User: The target is a Bacteroidota protein of the antibiotic biosynthesis monooxygenase family, or possibly one domain of it.

Target sequence: MKAFSLLIFILMVQHVAAYSQDRVAQKPEKVSNFDSTFKSPHPAEKHLIRISEIEIFPEFLDEYISILKEESNASVNNEPGVISIFPMVQKENPTQIRILEFYQDQEAYQSHIASEHFQYYKKSTLHMVKELKLVDMNVLDPSAMSLIFQKLK

Starting minibinder, 91 residues: NEIIEEFLSFLSKKAKKELLAVIAEGPDEKDQPKTFQRFLRVLKGNADDDDDDDDDDDKDFVVALVRVQDAFYSNPGKTLKELRKALEKAV

Structure prediction before any mutation:
């Protein structure tokens, strides 16, 4: 019972921020077919692209980053359909993680979430994550993607 | 809703009751992202109290959980409404 009392308190503290974000997040013109108001899927290649916005409890940050690096490496090296999992952290807010995710298509994404390395990551880190937001994205200029990767040699 | 029903199939009746309480106690439609985060935190806490489920069920559970998360961020209000309805029937 005491664990539920603490949870209710956390919920009350988060209420105002979620309210503002919720109203904005629920009504944007998303391009996902699921929202029915969107114009199209990904422009040419059916790529699934999103940014994961993750806040990590400070006491788990080092362990989380270690697990995330192993997961992102395994995904990119072992799954041809995972074009990118590119984790980043805010320079001045180290608990604020952003992951740029690129999948070949929806089928590649479904295979990815069933993979052993992803399942280990998700199970191991679920309790470390304070907040998660998944933001689906469209590429504004697909021709720039290959140019950027070429320059990283 | 097949995604919701598959997800709930991995949960004990005790876990379902606690998750329903989180959704029912949350603010109405005005606090959907924070309600879902509280839902996820309760879900993790109840993993210690699960029945003796097979380890293979953990793999399918993670897939089912991720699909509920995807559905929530695609349509938060519909997803919470469907979760509440399904939990009310299951407890």
């Amino acid at each position: 019972m005491k664990a539920f009392s603490l949870l209710i308190f956390i919920l009350m503290v988060q209420h105002v921020a979620a309210y503002s974000q919720d109203r904005v997040a629920q009504k944007p013109e998303k391009v996902s077919n699921f929202d029915s108001t969107f114009k199209s899927p990904h422009p040419a290649e059916k790529h699934l692209i999103r940014i994961s916005e993750i806040e990590i409890f400070p006491e788990f940050l080092d362990e989380y980053i270690s697990i995330l690096k192993e997961e992102s490496n395994a995904s990119v090296n072992n799954e041809p359909g995972v074009i990118s999992i590119f984790p980043m952290v805010q320079k001045e807010n180290p608990t604020q993680i952003r992951i740029l995710e690129f999948y070949q298509d929806q089928e590649a994404y479904q295979s990815h979430i069933a993979s052993e390395h992803f399942q280990y990551y998700k199970k191991s880190t679920l309790h470390m994550v304070k907040e998660l937001k998944l933001v689906d994205m469209n590429v504004l200029d697909p021709s720039a993607m290959s140019l950027i990767f070429q320059k990283l040699k | 809703n097949e995604i919701i029903e598959e997800f709930l199939s991995f949960l004990s009746k005790k876990a379902k009751k606690e998750l329903l309480a989180v959704i029912a106690e949350g603010p109405d439609e005005k606090d959907q992202p924070k309600t879902f985060q509280r839902f996820l935190r309760v879900l993790k806490g109840n993993a210690d109290d699960d029945d003796d489920d097979d380890d293979d069920d953990d793999k399918d559970f993670v897939v089912a959980l991720v699909r509920v998360q995807d559905a929530f961020y695609s349509n938060p209000g519909k997803t919470l409404k469907e979760l509440r309805k399904a939990l009310e029937k299951a407890v």

Where does the binder sit?

Advisor: Mainly against the target's helical stretch from Tyr109 to His127, the strand running through Leu132 and Leu134, and nearby Arg50. The binder uses its fourth helix, with help from its third. All structures and binding outcomes here are computed, and none is measured. Each mutant is compared with the reference, meaning the best design so far.

User: What happens with methionine in place of the binder's Gln69?

Advisor: Predicted binding is weaker. Gln69, on the fourth helix, hydrogen-bonds to the target's Lys122, and methionine is poorly suited to that job. The lost bond may matter, but the mutant cannot be placed reliably on the target.

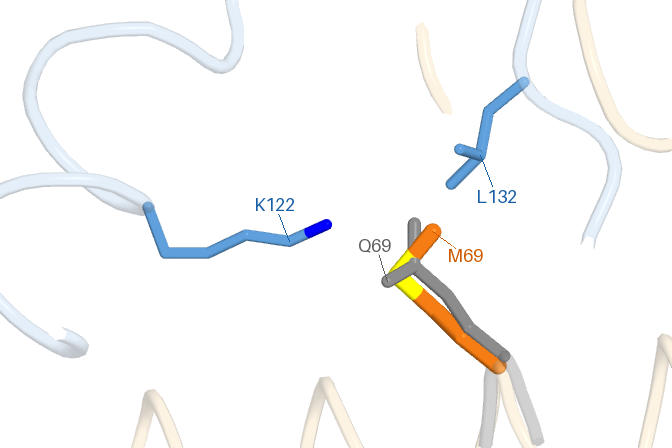
Methionine in place of Gln69, overlaid on the earlier pose near Lys122 and Leu132, with the old side chain gray, the new one orange and target residues blue. The close-ups each come from a single predicted structure, whose polar contacts are dashed; the text counts only contacts that most of the models share.

User: And glutamate in place of Asp70?

Advisor: It comes out behind in the prediction. Asp70 forms a salt bridge with the target's Arg50 and both hydrogen-bonds to and rests against its Tyr109. Glutamate keeps the charge but is one carbon longer, which may fit less well, though this pose too is uncertain.

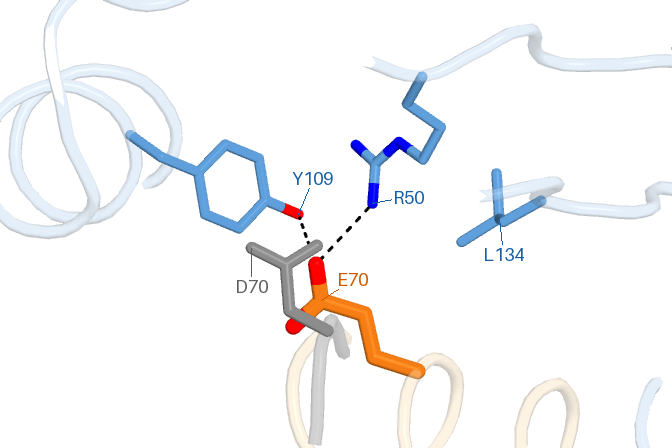
Glutamate in place of Asp70, with the target's Arg50, Tyr109 and Leu134.

User: What about isoleucine in place of Val62, with leucine in place of Arg67?

Advisor: Predicted binding is stronger, and this becomes the reference. The binder repositions, and Ile62 lies against the target's Gln119 and Lys122, without valine's contact to Lys123. Position 67 trades a hydrogen bond to the target's Gln110 for packing on Phe9 and Ile113. Covering that nonpolar surface plausibly helps, but neither substitution can be credited alone.

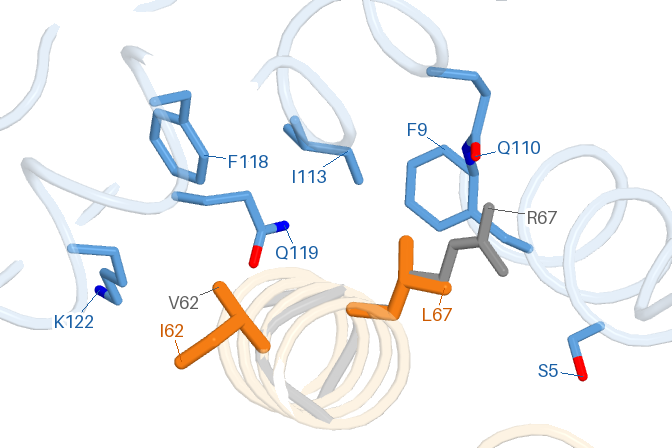
Isoleucine in place of Val62 and leucine in place of Arg67, with the old binder overlaid on the new pose near Phe9, Gln110, Ile113, Gln119 and Lys122.

User: How does glutamate in place of Gln69 fare?

Advisor: It comes out ahead in the prediction and is kept. The hydrogen bond to the target's Lys122 becomes a salt bridge, suggesting that this lysine favors an opposite charge. The pose also moves, and the binder's Lys44 gains a hydrogen bond to the backbone of the target's Val129, which may contribute.

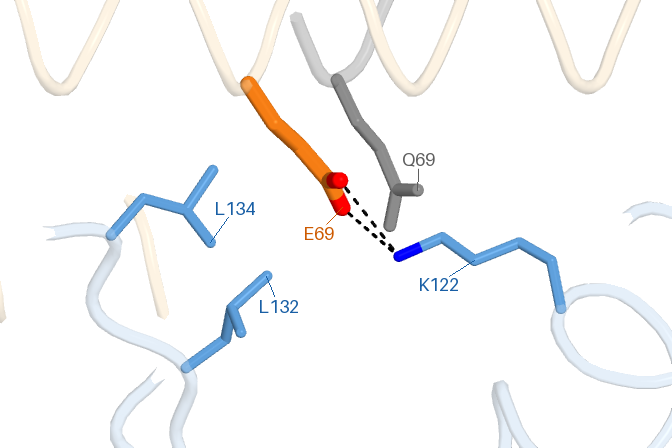
Glutamate in place of Gln69, with the target's Lys122, Leu132 and Leu134.

User: Next, alanine in place of Glu2 and threonine in place of Val63?

Advisor: The pair gives stronger predicted binding, so both carry forward. Glu2, on the first helix, only grazes the target's Leu11, and alanine has no lasting contact. Val63 packs against the target's Ile113 and Ala114, whereas threonine, similar in shape but bearing a hydroxyl, hydrogen-bonds to Gln119. That bond may help, though the pose also changes and the binder's Gln37 loses its hydrogen bond to the target's Leu132 backbone.

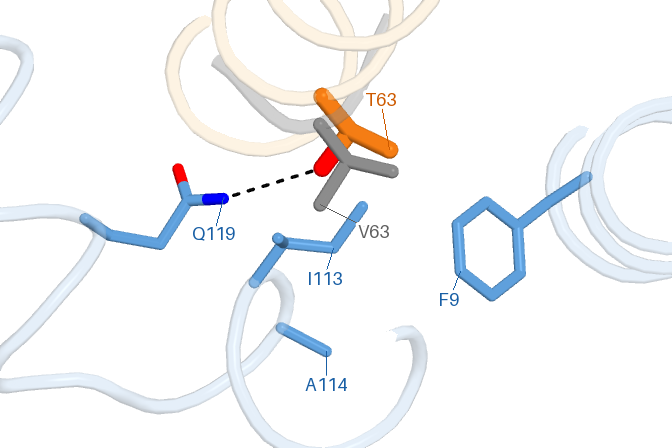
Threonine in place of Val63, with the target's Ile113, Ala114 and Gln119.

User: What does alanine in place of Ser74 do?

Advisor: Predicted binding is essentially unchanged, and the reference stays. Serine has no consistent partner, while alanine touches the target's Ser20, and the binder's Gln37 regains its bond to Leu132. Added contacts evidently need not bring a gain.

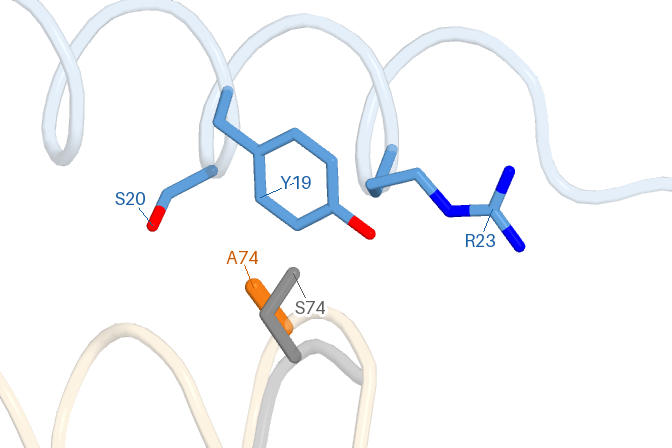
Alanine in place of Ser74, with the target's Tyr19, Ser20 and Arg23.

User: And isoleucine in place of Gln37, with glutamate in place of Asp58?

Advisor: This mutant falls behind in the prediction. Ile37, on the third helix, lies against the target's Glu131 as glutamine does, and Glu58 keeps the salt bridge to Lys123 while adding packing. The binder shifts, and its Lys44 touches the target's His127. These contacts do not explain the loss.

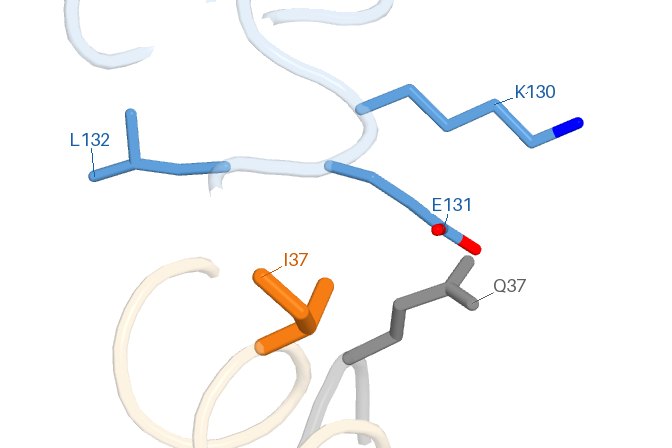
Isoleucine in place of Gln37, with the target's Lys130, Glu131 and Leu132.

User: What about glutamate in place of both Asp70 and Tyr73?

Advisor: Predicted binding is much weaker. Glu70 keeps aspartate's contacts with the target's Arg50 and Tyr109. Tyr73 covers the target's Leu132, Lys133 and Leu134 and hydrogen-bonds to the Leu132 backbone, but Glu73 loses both links to Leu132. A charge probably suits this leucine-rich patch poorly, although Glu70 already does badly alone and may share the blame.

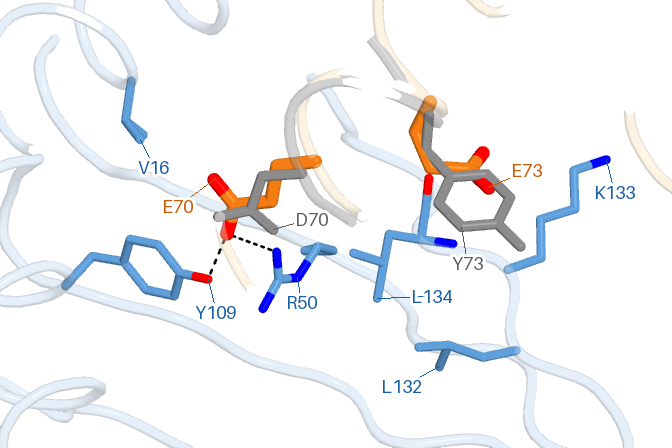
Glutamate in place of Asp70 and Tyr73, with the target's Arg50, Tyr109, Leu132, Lys133 and Leu134.

User: Then tyrosine in place of Gln37, with glutamate in place of Asp70?

Advisor: That comes out far behind in the prediction. Tyr37 keeps contact with the target's Glu131, and adds packing and a backbone hydrogen bond at Leu132, which the binder's Glu69 stops touching. Glu70 again holds Arg50 and Tyr109, so the contacts hardly account for the drop. Every mutant with Glu70 so far loses ground, suggesting that length matters there as well as charge.

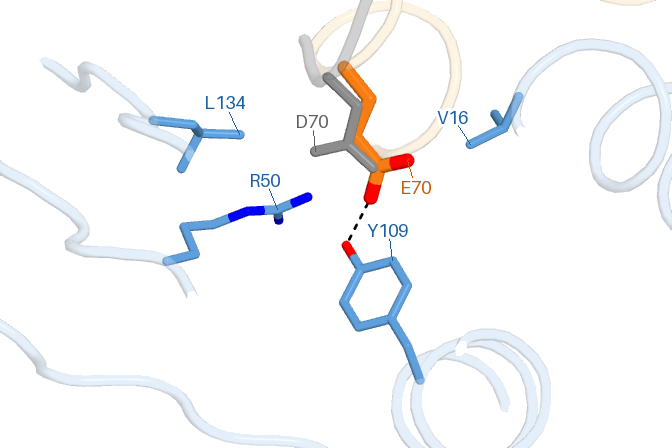
Glutamate in place of Asp70, with the target's Val16, Arg50, Tyr109 and Leu134.

User: How about histidine in place of Lys59?

Advisor: The prediction puts it about level, so lysine stays. Lys59 touches the target's Ala114 and Gln119 and hydrogen-bonds to the Ala114 backbone. Histidine, in an altered pose, keeps only Gln119, so the links to Ala114 seem dispensable.

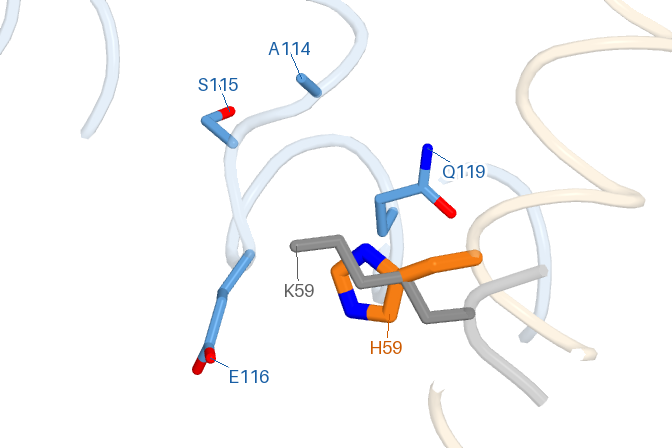
Histidine in place of Lys59, with the target's Ala114, Ser115, Glu116 and Gln119.

User: And arginine in place of Gln37, with phenylalanine in place of Leu65?

Advisor: Together they make predicted binding weaker. Arg37 turns simple contact with the target's Glu131 into a salt bridge, and Phe65 keeps leucine's contact with Leu126 while reaching Lys122. However, the binder moves and its Glu69 leaves the target's Leu132. The larger side chains may disturb the fit, but their effects cannot be separated.

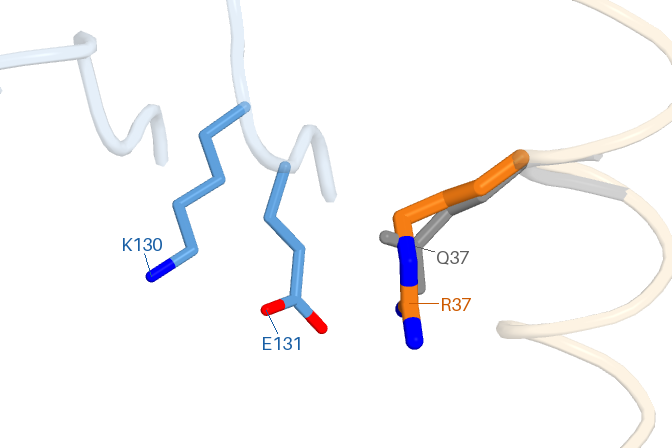
Arginine in place of Gln37, with the old binder overlaid on the new pose near Lys130 and Glu131.

User: What of glutamate in place of Asp57, with isoleucine in place of Glu69?

Advisor: Predicted binding is weaker than the reference's. Neither residue at 57 holds a contact with the target. In a shifted pose, Ile69 keeps the target's Leu132 and adds Leu134, but gives up the salt bridge to Lys122. That is the likelier cause, since nonpolar methionine also does poorly here.

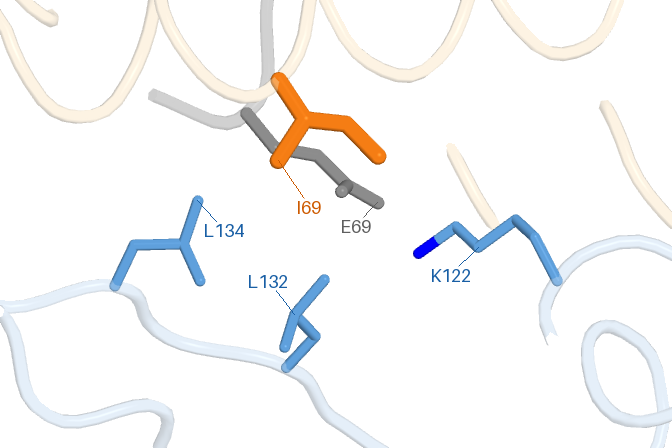
Isoleucine in place of Glu69, with the target's Lys122, Leu132 and Leu134.

User: What happens with phenylalanine in place of Ile62?

Advisor: It lands far behind in the prediction. Isoleucine in the reference nestles among the target's Gln119, Lys122 and Lys123. Phenylalanine loses Gln119 and the binder shifts, with new hydrogen bonds from its Gln37 and Lys59 failing to compensate. A spot that accommodates valine and isoleucine is probably too tight for a ring.

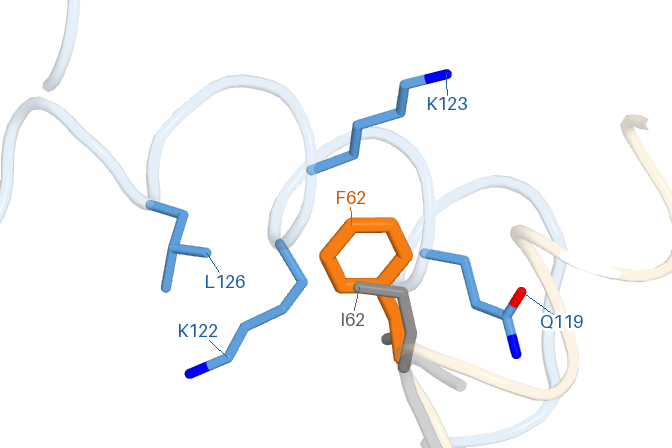
Phenylalanine in place of Ile62, with the target's Gln119, Lys122, Lys123 and Leu126.

User: And alanine in place of Lys44, with phenylalanine in place of Tyr73?

Advisor: Predicted binding is stronger, making this the reference. Ala44 gives up the hydrogen bond to the target's Val129, keeps Leu126 and adds His127. Phe73 still covers Leu132, Lys133 and Leu134 but lacks the hydroxyl that bonds to the Leu132 backbone. As the pose adjusts, the binder's Gln37 bonds to that backbone instead. The ring thus seems to matter more than the hydroxyl, though the gain belongs to the pair.

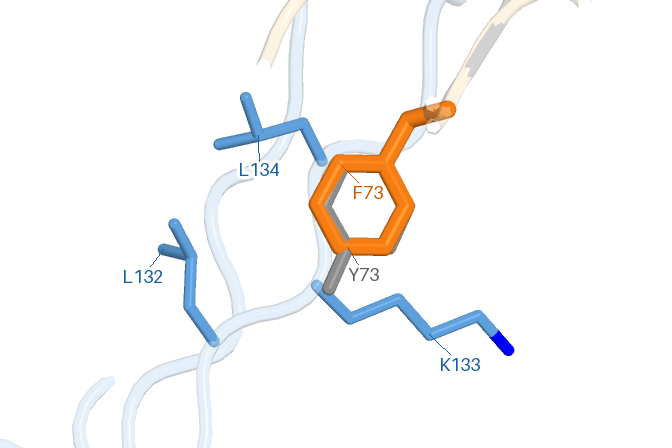
Phenylalanine in place of Tyr73, with the target's Leu132, Lys133 and Leu134.

User: What about proline in place of Glu6, with phenylalanine in place of Leu65?

Advisor: The mutant comes out behind in the prediction. Glu6 rests against the target's Ile8, which proline scarcely reaches, and proline may also distort the first helix. Phe65 again adds the target's Lys122 to Leu126. Both mutants containing it lose ground, but it never appears alone.

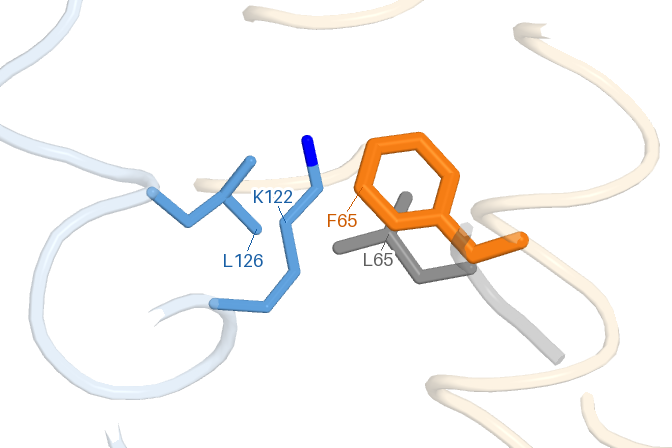
Phenylalanine in place of Leu65, with the target's Lys122 and Leu126.

User: Which design is best overall?

Advisor: The one combining Ala2, Ala44, Ile62, Thr63, Leu67, Glu69 and Phe73. Its predicted binding is much stronger than the starting design's, and its interface is modelled with confidence.

Its sequence: NAIIEEFLSFLSKKAKKELLAVIAEGPDEKDQPKTFQRFLRVLAGNADDDDDDDDDDDKDFITALVLVEDAFFSNPGKTLKELRKALEKAV

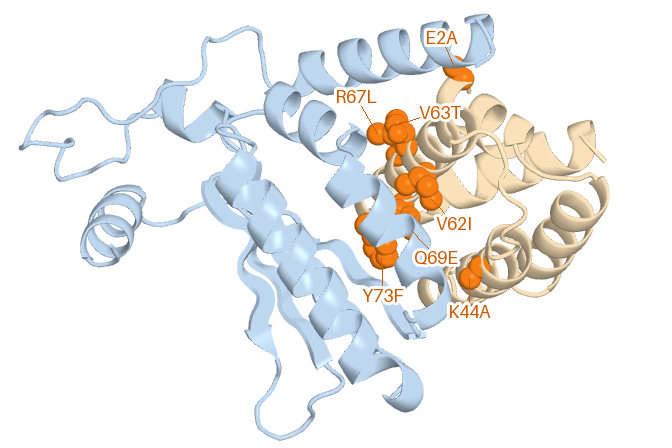
The whole final complex, with the target pale blue, the binder pale orange and side chains that differ from the start as orange spheres.

User: So what does this target want from a binder?

Advisor: The predictions favor a helix that sets acidic side chains against the target's positive charges: Asp58 at Lys123, Glu69 at Lys122, and the short Asp70 at Arg50 and Tyr109. Between them, they favor moderately sized nonpolar residues, with Ile62 among Gln119, Lys122 and Lys123, Leu65 on Leu126, Val66 on Ile113 and Phe118, and Leu67 on Met12 and Ile113. The binder's Thr63 offers a hydroxyl to Gln119, and its Phe73 lays a ring across Leu132 to Leu134. On the neighboring helix, Gln37 bonds to the target's Leu132 backbone and the small Ala44 meets Leu126 and His127. Several of these preferences rest on paired substitutions, and Val66 is never varied.

The predictions argue against a ring at binder position 62, a nonpolar residue at 69 and the longer glutamate at 70. Less certainly, they disfavor a charge at 73, extra bulk at 65, proline at 6, and isoleucine, tyrosine or arginine at 37.